User: The target is the HicA toxin of a toxin-antitoxin system from Nitrosomonas nitrosa.

Target sequence: MLQSWHHDTPEKYIDPLLVTEYSYTMNKADKLIEKLRNSPNGIGFTDFEAALARLGWKFDRQSGSHRLWISPKGARLPLQANGPKAKGYQVKQFLKIYDQEEKI

Starting minibinder: MTKAEGEAKLSALSEDTQADLAIEAAQRVFNSGRFKPIKEMSQEEFDAFMEEYERTLFELAEAA

Modelled complex:
């Protein structure tokens, strides 16, 4: 029987999963954004779309090669692949939107 | 102009300028009030909407 647990004194217990998950999410977003600022032409298209999804953006719809993404605040970003890579100017467009929405 | 011609004019600009023009084009088209909400568009209406965005972007690039 596991009655030797300190189960009856939880008042100082901080859920490590909650703290870790929060810190991990904030840290990953900051690192991702910094990577994009330093090298906007250095990310694959699939990786860029995955990054948008992790940041809370939603894919809306596709028209031909254009794929429309919607920011958490409703801004619209049309993406188009450049072969296997994202187009650098569209990464810069994303960064300008992201920076503006973070200042609100 | 053709898609290839528009892309060539756009790519001749710095990427910072391209990003600024893309934001302006999006603002002119997506916030114009001339189109119904995106959720309410048929695919044909959405295709026309995106073509208007692309045309606007290429026109801005040509004038830049």

All structures and effects here are computed, not measured, with each effect drawn from a comparison of predicted interfaces.

What does Met50Glu do in the binder's third helix?

Model: Predicted affinity is much lower. Met50 packs against target Ser63, His66 and Pro78. Glutamate keeps only Ser63 while forming a salt bridge with Arg76, and binder Glu54 loses its hydrogen bond to His66. The new charge pair apparently cannot replace methionine's packing, so the starting design remains the template.

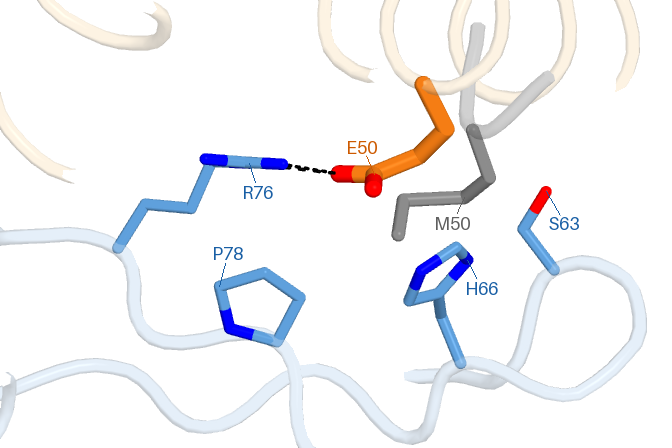
Met50Glu near target Ser63, His66, Arg76 and Pro78, with the old side chain gray, the new one orange and target residues blue. Throughout, dashed lines are the polar contacts of just the one model drawn; the text follows the consensus of the predictions, so the two can differ.

User: What about Glu7His in the first helix, together with Phe46Trp in the third?

Model: The pair is predicted to be tolerated, without a gain, and is not kept. His7 only grazes the target, where Glu7 has no lasting contact. Trp46 retains phenylalanine's packing against target Arg61, Ser63 and Leu68, though not Gln62. Binder Glu54 again loses its hydrogen bond, so that bond seems dispensable.

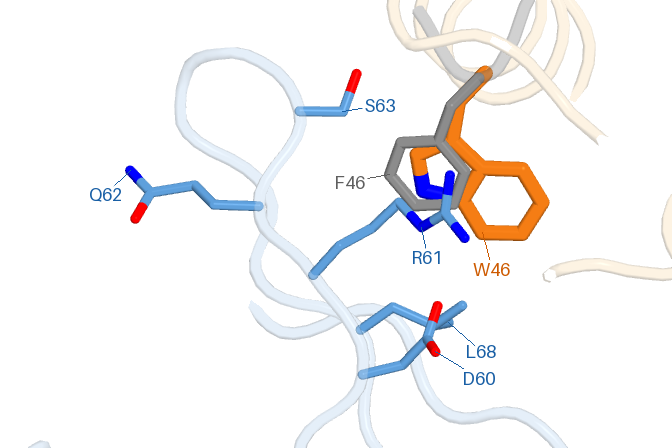
Phe46Trp beside target Arg61, Gln62, Ser63 and Leu68.

User: And Glu15Val with Ala26Phe, both in the second helix?

Model: Predicted affinity increases, and this becomes the template. Val15 still lies against target Gly88, Tyr89 and Lys92 but gives up glutamate's hydrogen bond to Asn41. Phe26 reaches target Leu68, Arg76 and Pro78, where alanine makes no stable contact. That added packing is a plausible cause, though this round cannot separate the changes.

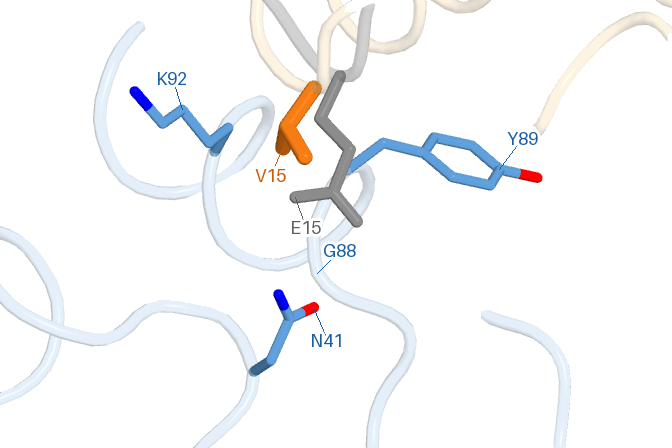
Glu15Val among target Asn41, Gly88, Tyr89 and Lys92.

User: How does Ala22Asn fare, in the same helix?

Model: It is far inferior by the score and is dropped. Ala22 sits against target Tyr89 and Gln93. Asparagine keeps the Tyr89 contact and hydrogen bonds to Gln93, so the contacts alone don't explain the loss. A larger, polar group may be hard to bury here.

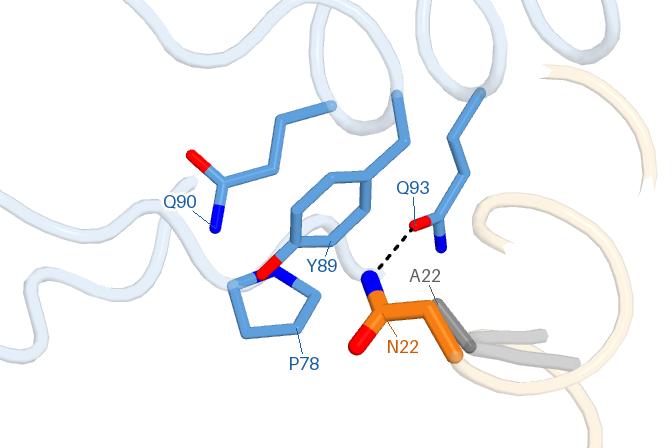
Ala22Asn next to target Tyr89 and Gln93.

User: What happens with Phe26Trp?

Model: Predicted affinity is essentially unchanged, so Phe26 stays. The larger ring covers the same target residues, Leu68, Arg76 and Pro78, while binder Ala19, Ala22 and Phe30 each lose a contact. The extra bulk seems to fit without adding anything.

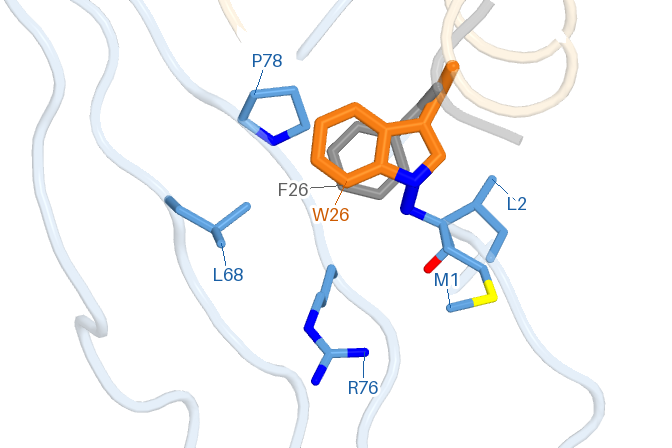
Phe26Trp with target Leu68, Arg76 and Pro78.

User: And Val15Glu, restoring the original residue?

Model: The predicted effect is positive, giving a new template. Glutamate regains the hydrogen bond to target Asn41 and still packs on Gly88, Tyr89 and Lys92, which apparently outweighs contacts lost by binder Asp16, Ala19 and Ala22. The template now differs from the start only by Ala26Phe, so the earlier gain belongs to that change.

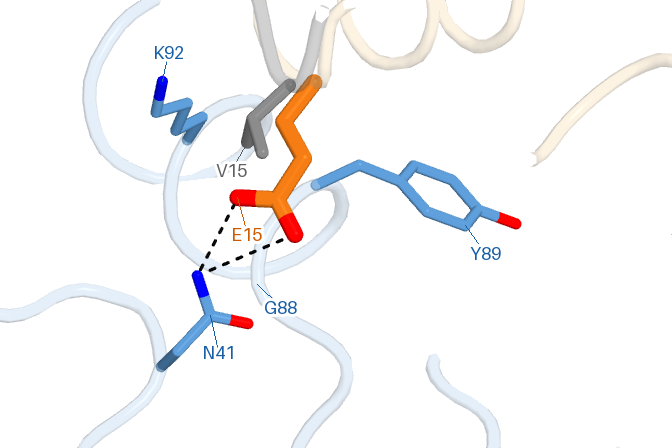
Val15Glu with target Asn41, Gly88, Tyr89 and Lys92.

User: What does Phe46Ala do?

Model: Predicted affinity decreases sharply, and the template stands. The phenyl ring spans target Arg61, Gln62, Ser63 and Leu68, whereas alanine reaches only Arg61. Removing the ring probably leaves this patch uncovered.

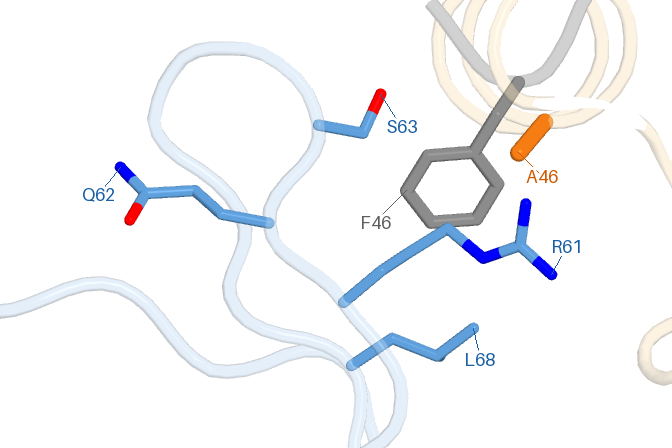
Phe46Ala near target Arg61, Gln62, Ser63 and Leu68.

User: How about Phe46Tyr with Lys39Glu, in the loop before the third helix?

Model: Together they are predicted to be damaging, and neither is kept. Tyr46 touches the same target residues as phenylalanine. Lys39 only brushes target Arg61, and Glu39 brushes Arg61 and Arg76. These contacts offer no clear explanation, and either change could be responsible.

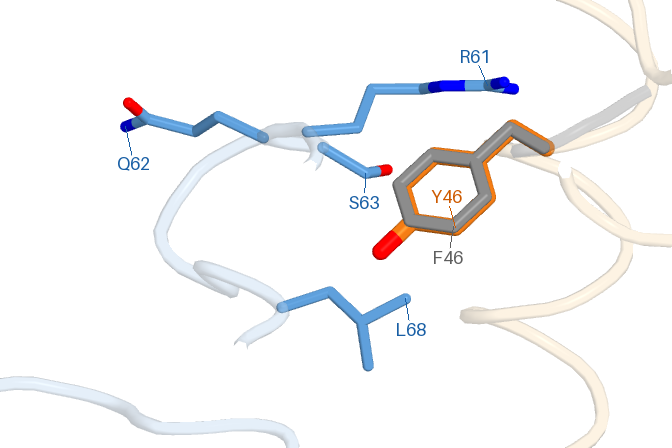
Phe46Tyr beside target Arg61, Gln62, Ser63 and Leu68.

User: And Asp16Trp, in the second helix, with Phe46Gln?

Model: The predicted effect is strongly negative, so both are discarded. Trp16 trades aspartate's salt bridge with target Lys96 for packing against Lys92 and Lys96. Gln46, like alanine, touches only target Arg61. Losing the ring could account for the drop, but the share due to Trp16 is unknown.

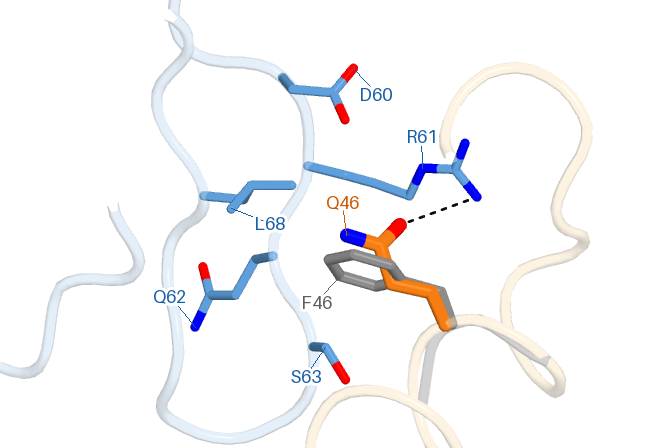
Phe46Gln with target Arg61, Gln62, Ser63 and Leu68.

User: What about Glu15His?

Model: Predicted affinity is lower, and Glu15 stays. Histidine preserves the packing on target Gly88, Tyr89 and Lys92 but, like valine, makes no hydrogen bond to Asn41, which suggests that bond contributes.

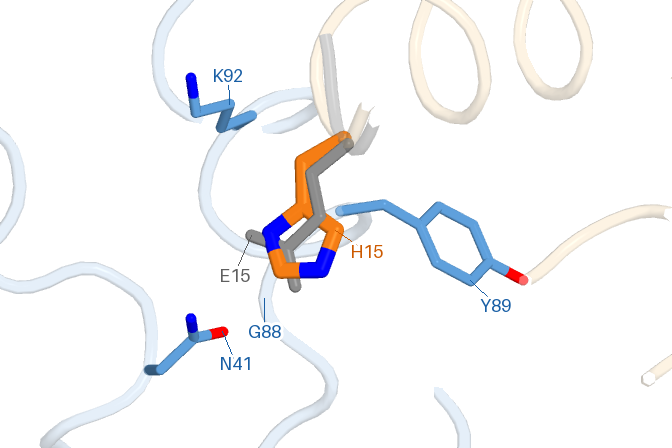
Glu15His near target Asn41, Gly88, Tyr89 and Lys92.

User: And Glu15Asp?

Model: It too is inferior by the score and is set aside. Aspartate keeps the charge, the hydrogen bond to target Asn41 and the packing on Tyr89 and Lys92, but it is one carbon shorter and misses Gly88. Length appears to matter alongside the bond.

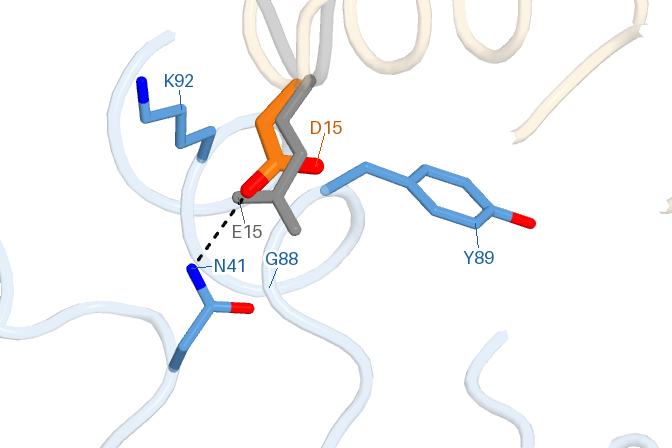
Glu15Asp among target Asn41, Gly88, Tyr89 and Lys92.

User: What does Leu10Phe do in the first helix?

Model: Predicted affinity decreases, so leucine remains. Both side chains rest on target Tyr89, and the ring finds no new partner. Binder Glu54 loses its bond to target His66, but that also happens in a neutral round, so the cause is unclear.

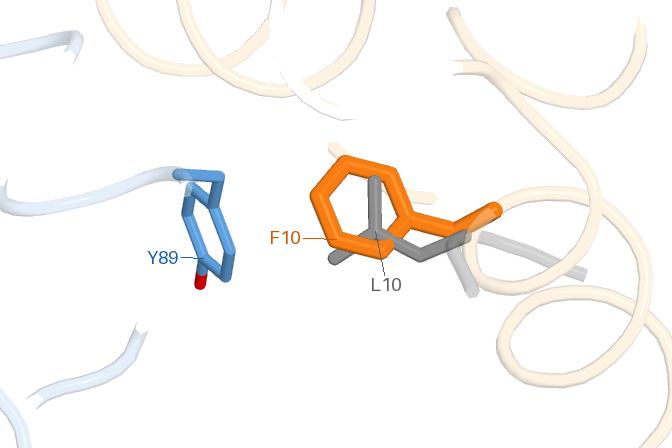
Leu10Phe next to target Tyr89.

User: How does Glu15Trp fare?

Model: The change is predicted to be damaging and is not adopted. Tryptophan packs against target Pro40, Asn41, Gly88 and Tyr89, but loses the Asn41 hydrogen bond and the Lys92 contact. Of the residues tried here, only glutamate combines that bond with packing on Gly88, Tyr89 and Lys92, which may explain its advantage.

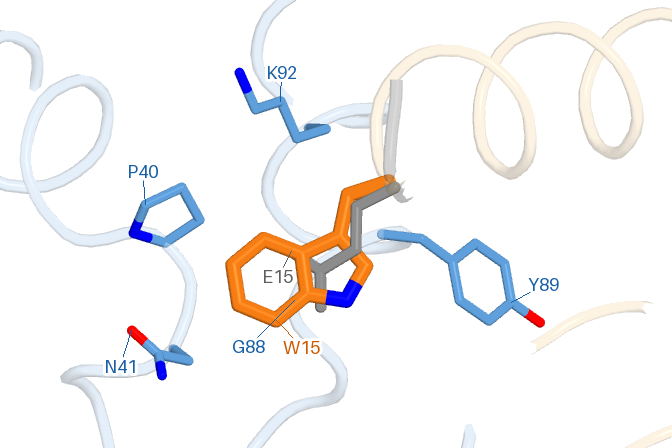
Glu15Trp with target Pro40, Asn41, Gly88, Tyr89 and Lys92.

User: What about Ala19Val, in the second helix?

Model: The predicted effect is neutral, leaving the template as it is. Valine adds target Tyr89 to alanine's contacts with Lys92, Gln93 and Lys96. Around it, salt bridges rearrange and binder Glu15 and Ile23 lose some packing, so gains and losses may cancel.

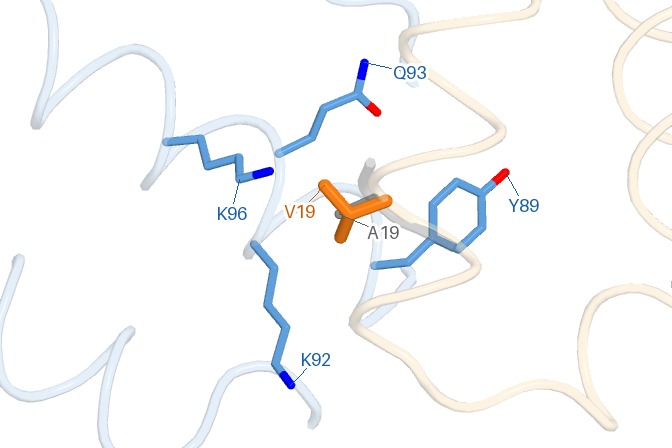
Ala19Val among target Tyr89, Lys92, Gln93 and Lys96.

User: And Phe26Lys?

Model: It is about level by the score, so phenylalanine stays. Lysine replaces the ring's packing with a hydrogen bond to the backbone of target Arg76, while binder Phe30 takes over Leu68 and Pro78. Position 26 thus seems not to require a ring, at least while a neighbor can cover that patch.

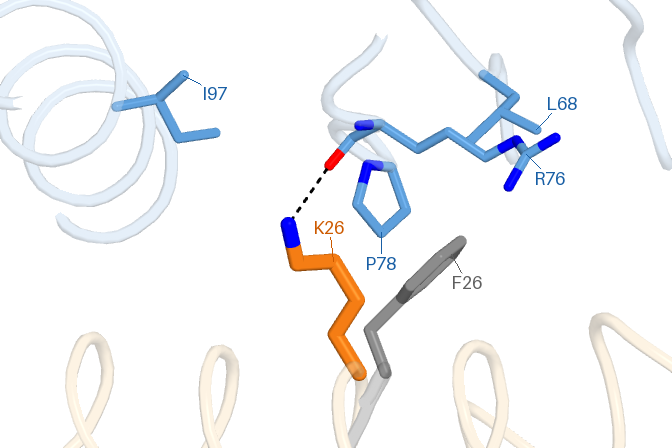
Phe26Lys near target Leu68, Arg76 and Pro78.

User: What happens with Phe30Glu, further along that helix?

Model: Predicted affinity is higher, and the change enters the template. Phe30 packs only against target Arg76, and glutamate turns that contact into a salt bridge. Unlike Met50Glu, this pairs with the arginine without giving up other partners, which probably explains the difference.

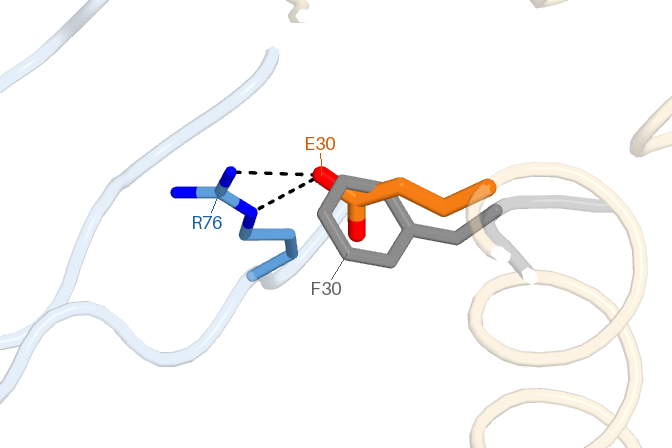
Phe30Glu beside target Arg76.

User: And Ile38Leu, in the loop?

Model: Predicted affinity holds steady, and Ile38 is retained. Both isomers pack on target Leu68 and Arg76, and both hydrogen bond to Arg61 through the binder's backbone, so the branching seems to matter little.

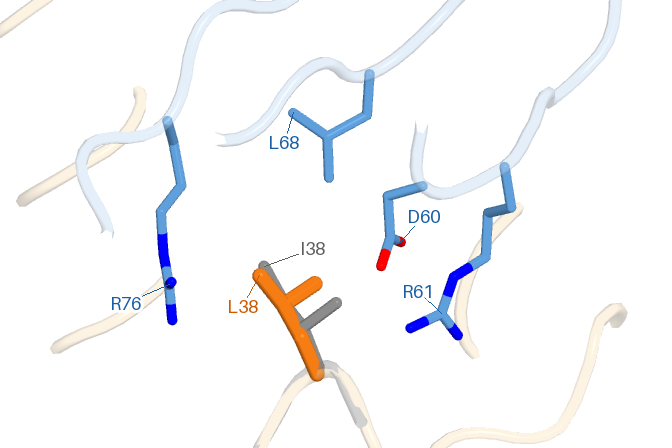
Ile38Leu with target Arg61, Leu68 and Arg76.

User: Which design is best overall?

Model: The one carrying Ala26Phe and Phe30Glu. Its predicted affinity is much higher than that of the start, and its interface is modelled with confidence.

Final sequence: MTKAEGEAKLSALSEDTQADLAIEAFQRVENSGRFKPIKEMSQEEFDAFMEEYERTLFELAEAA

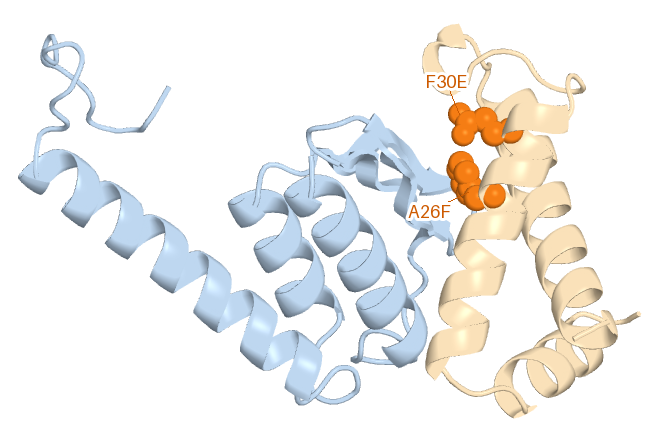
The whole final complex, with the target pale blue, the binder pale orange and the side chains that differ from the start as orange spheres.

User: What does this target want from a binder?

Model: Against the target's helical face, the predictions favor glutamate at binder position 15, bonded to target Asn41, with leucine at 10 and alanine at 22 resting on target Tyr89. Position 19 accepts alanine or valine. Binder Asp16 and Asp20 pair with target Lys96, though neither is tested alone.

Against the target's strands, they favor a large ring at binder position 46, with phenylalanine the best supported, and methionine at 50. Position 26 benefits from more reach than alanine offers, with phenylalanine, tryptophan and lysine comparable in the designs containing Phe30. Glutamate suits position 30, opposite target Arg76, and isoleucine or leucine suits 38.

The predictions argue most strongly against removing the ring at 46, or placing glutamate at 50 or asparagine at 22, and also against phenylalanine at 10 and the replacements tried for Glu15. A new polar bond looks most useful where the surrounding packing is preserved.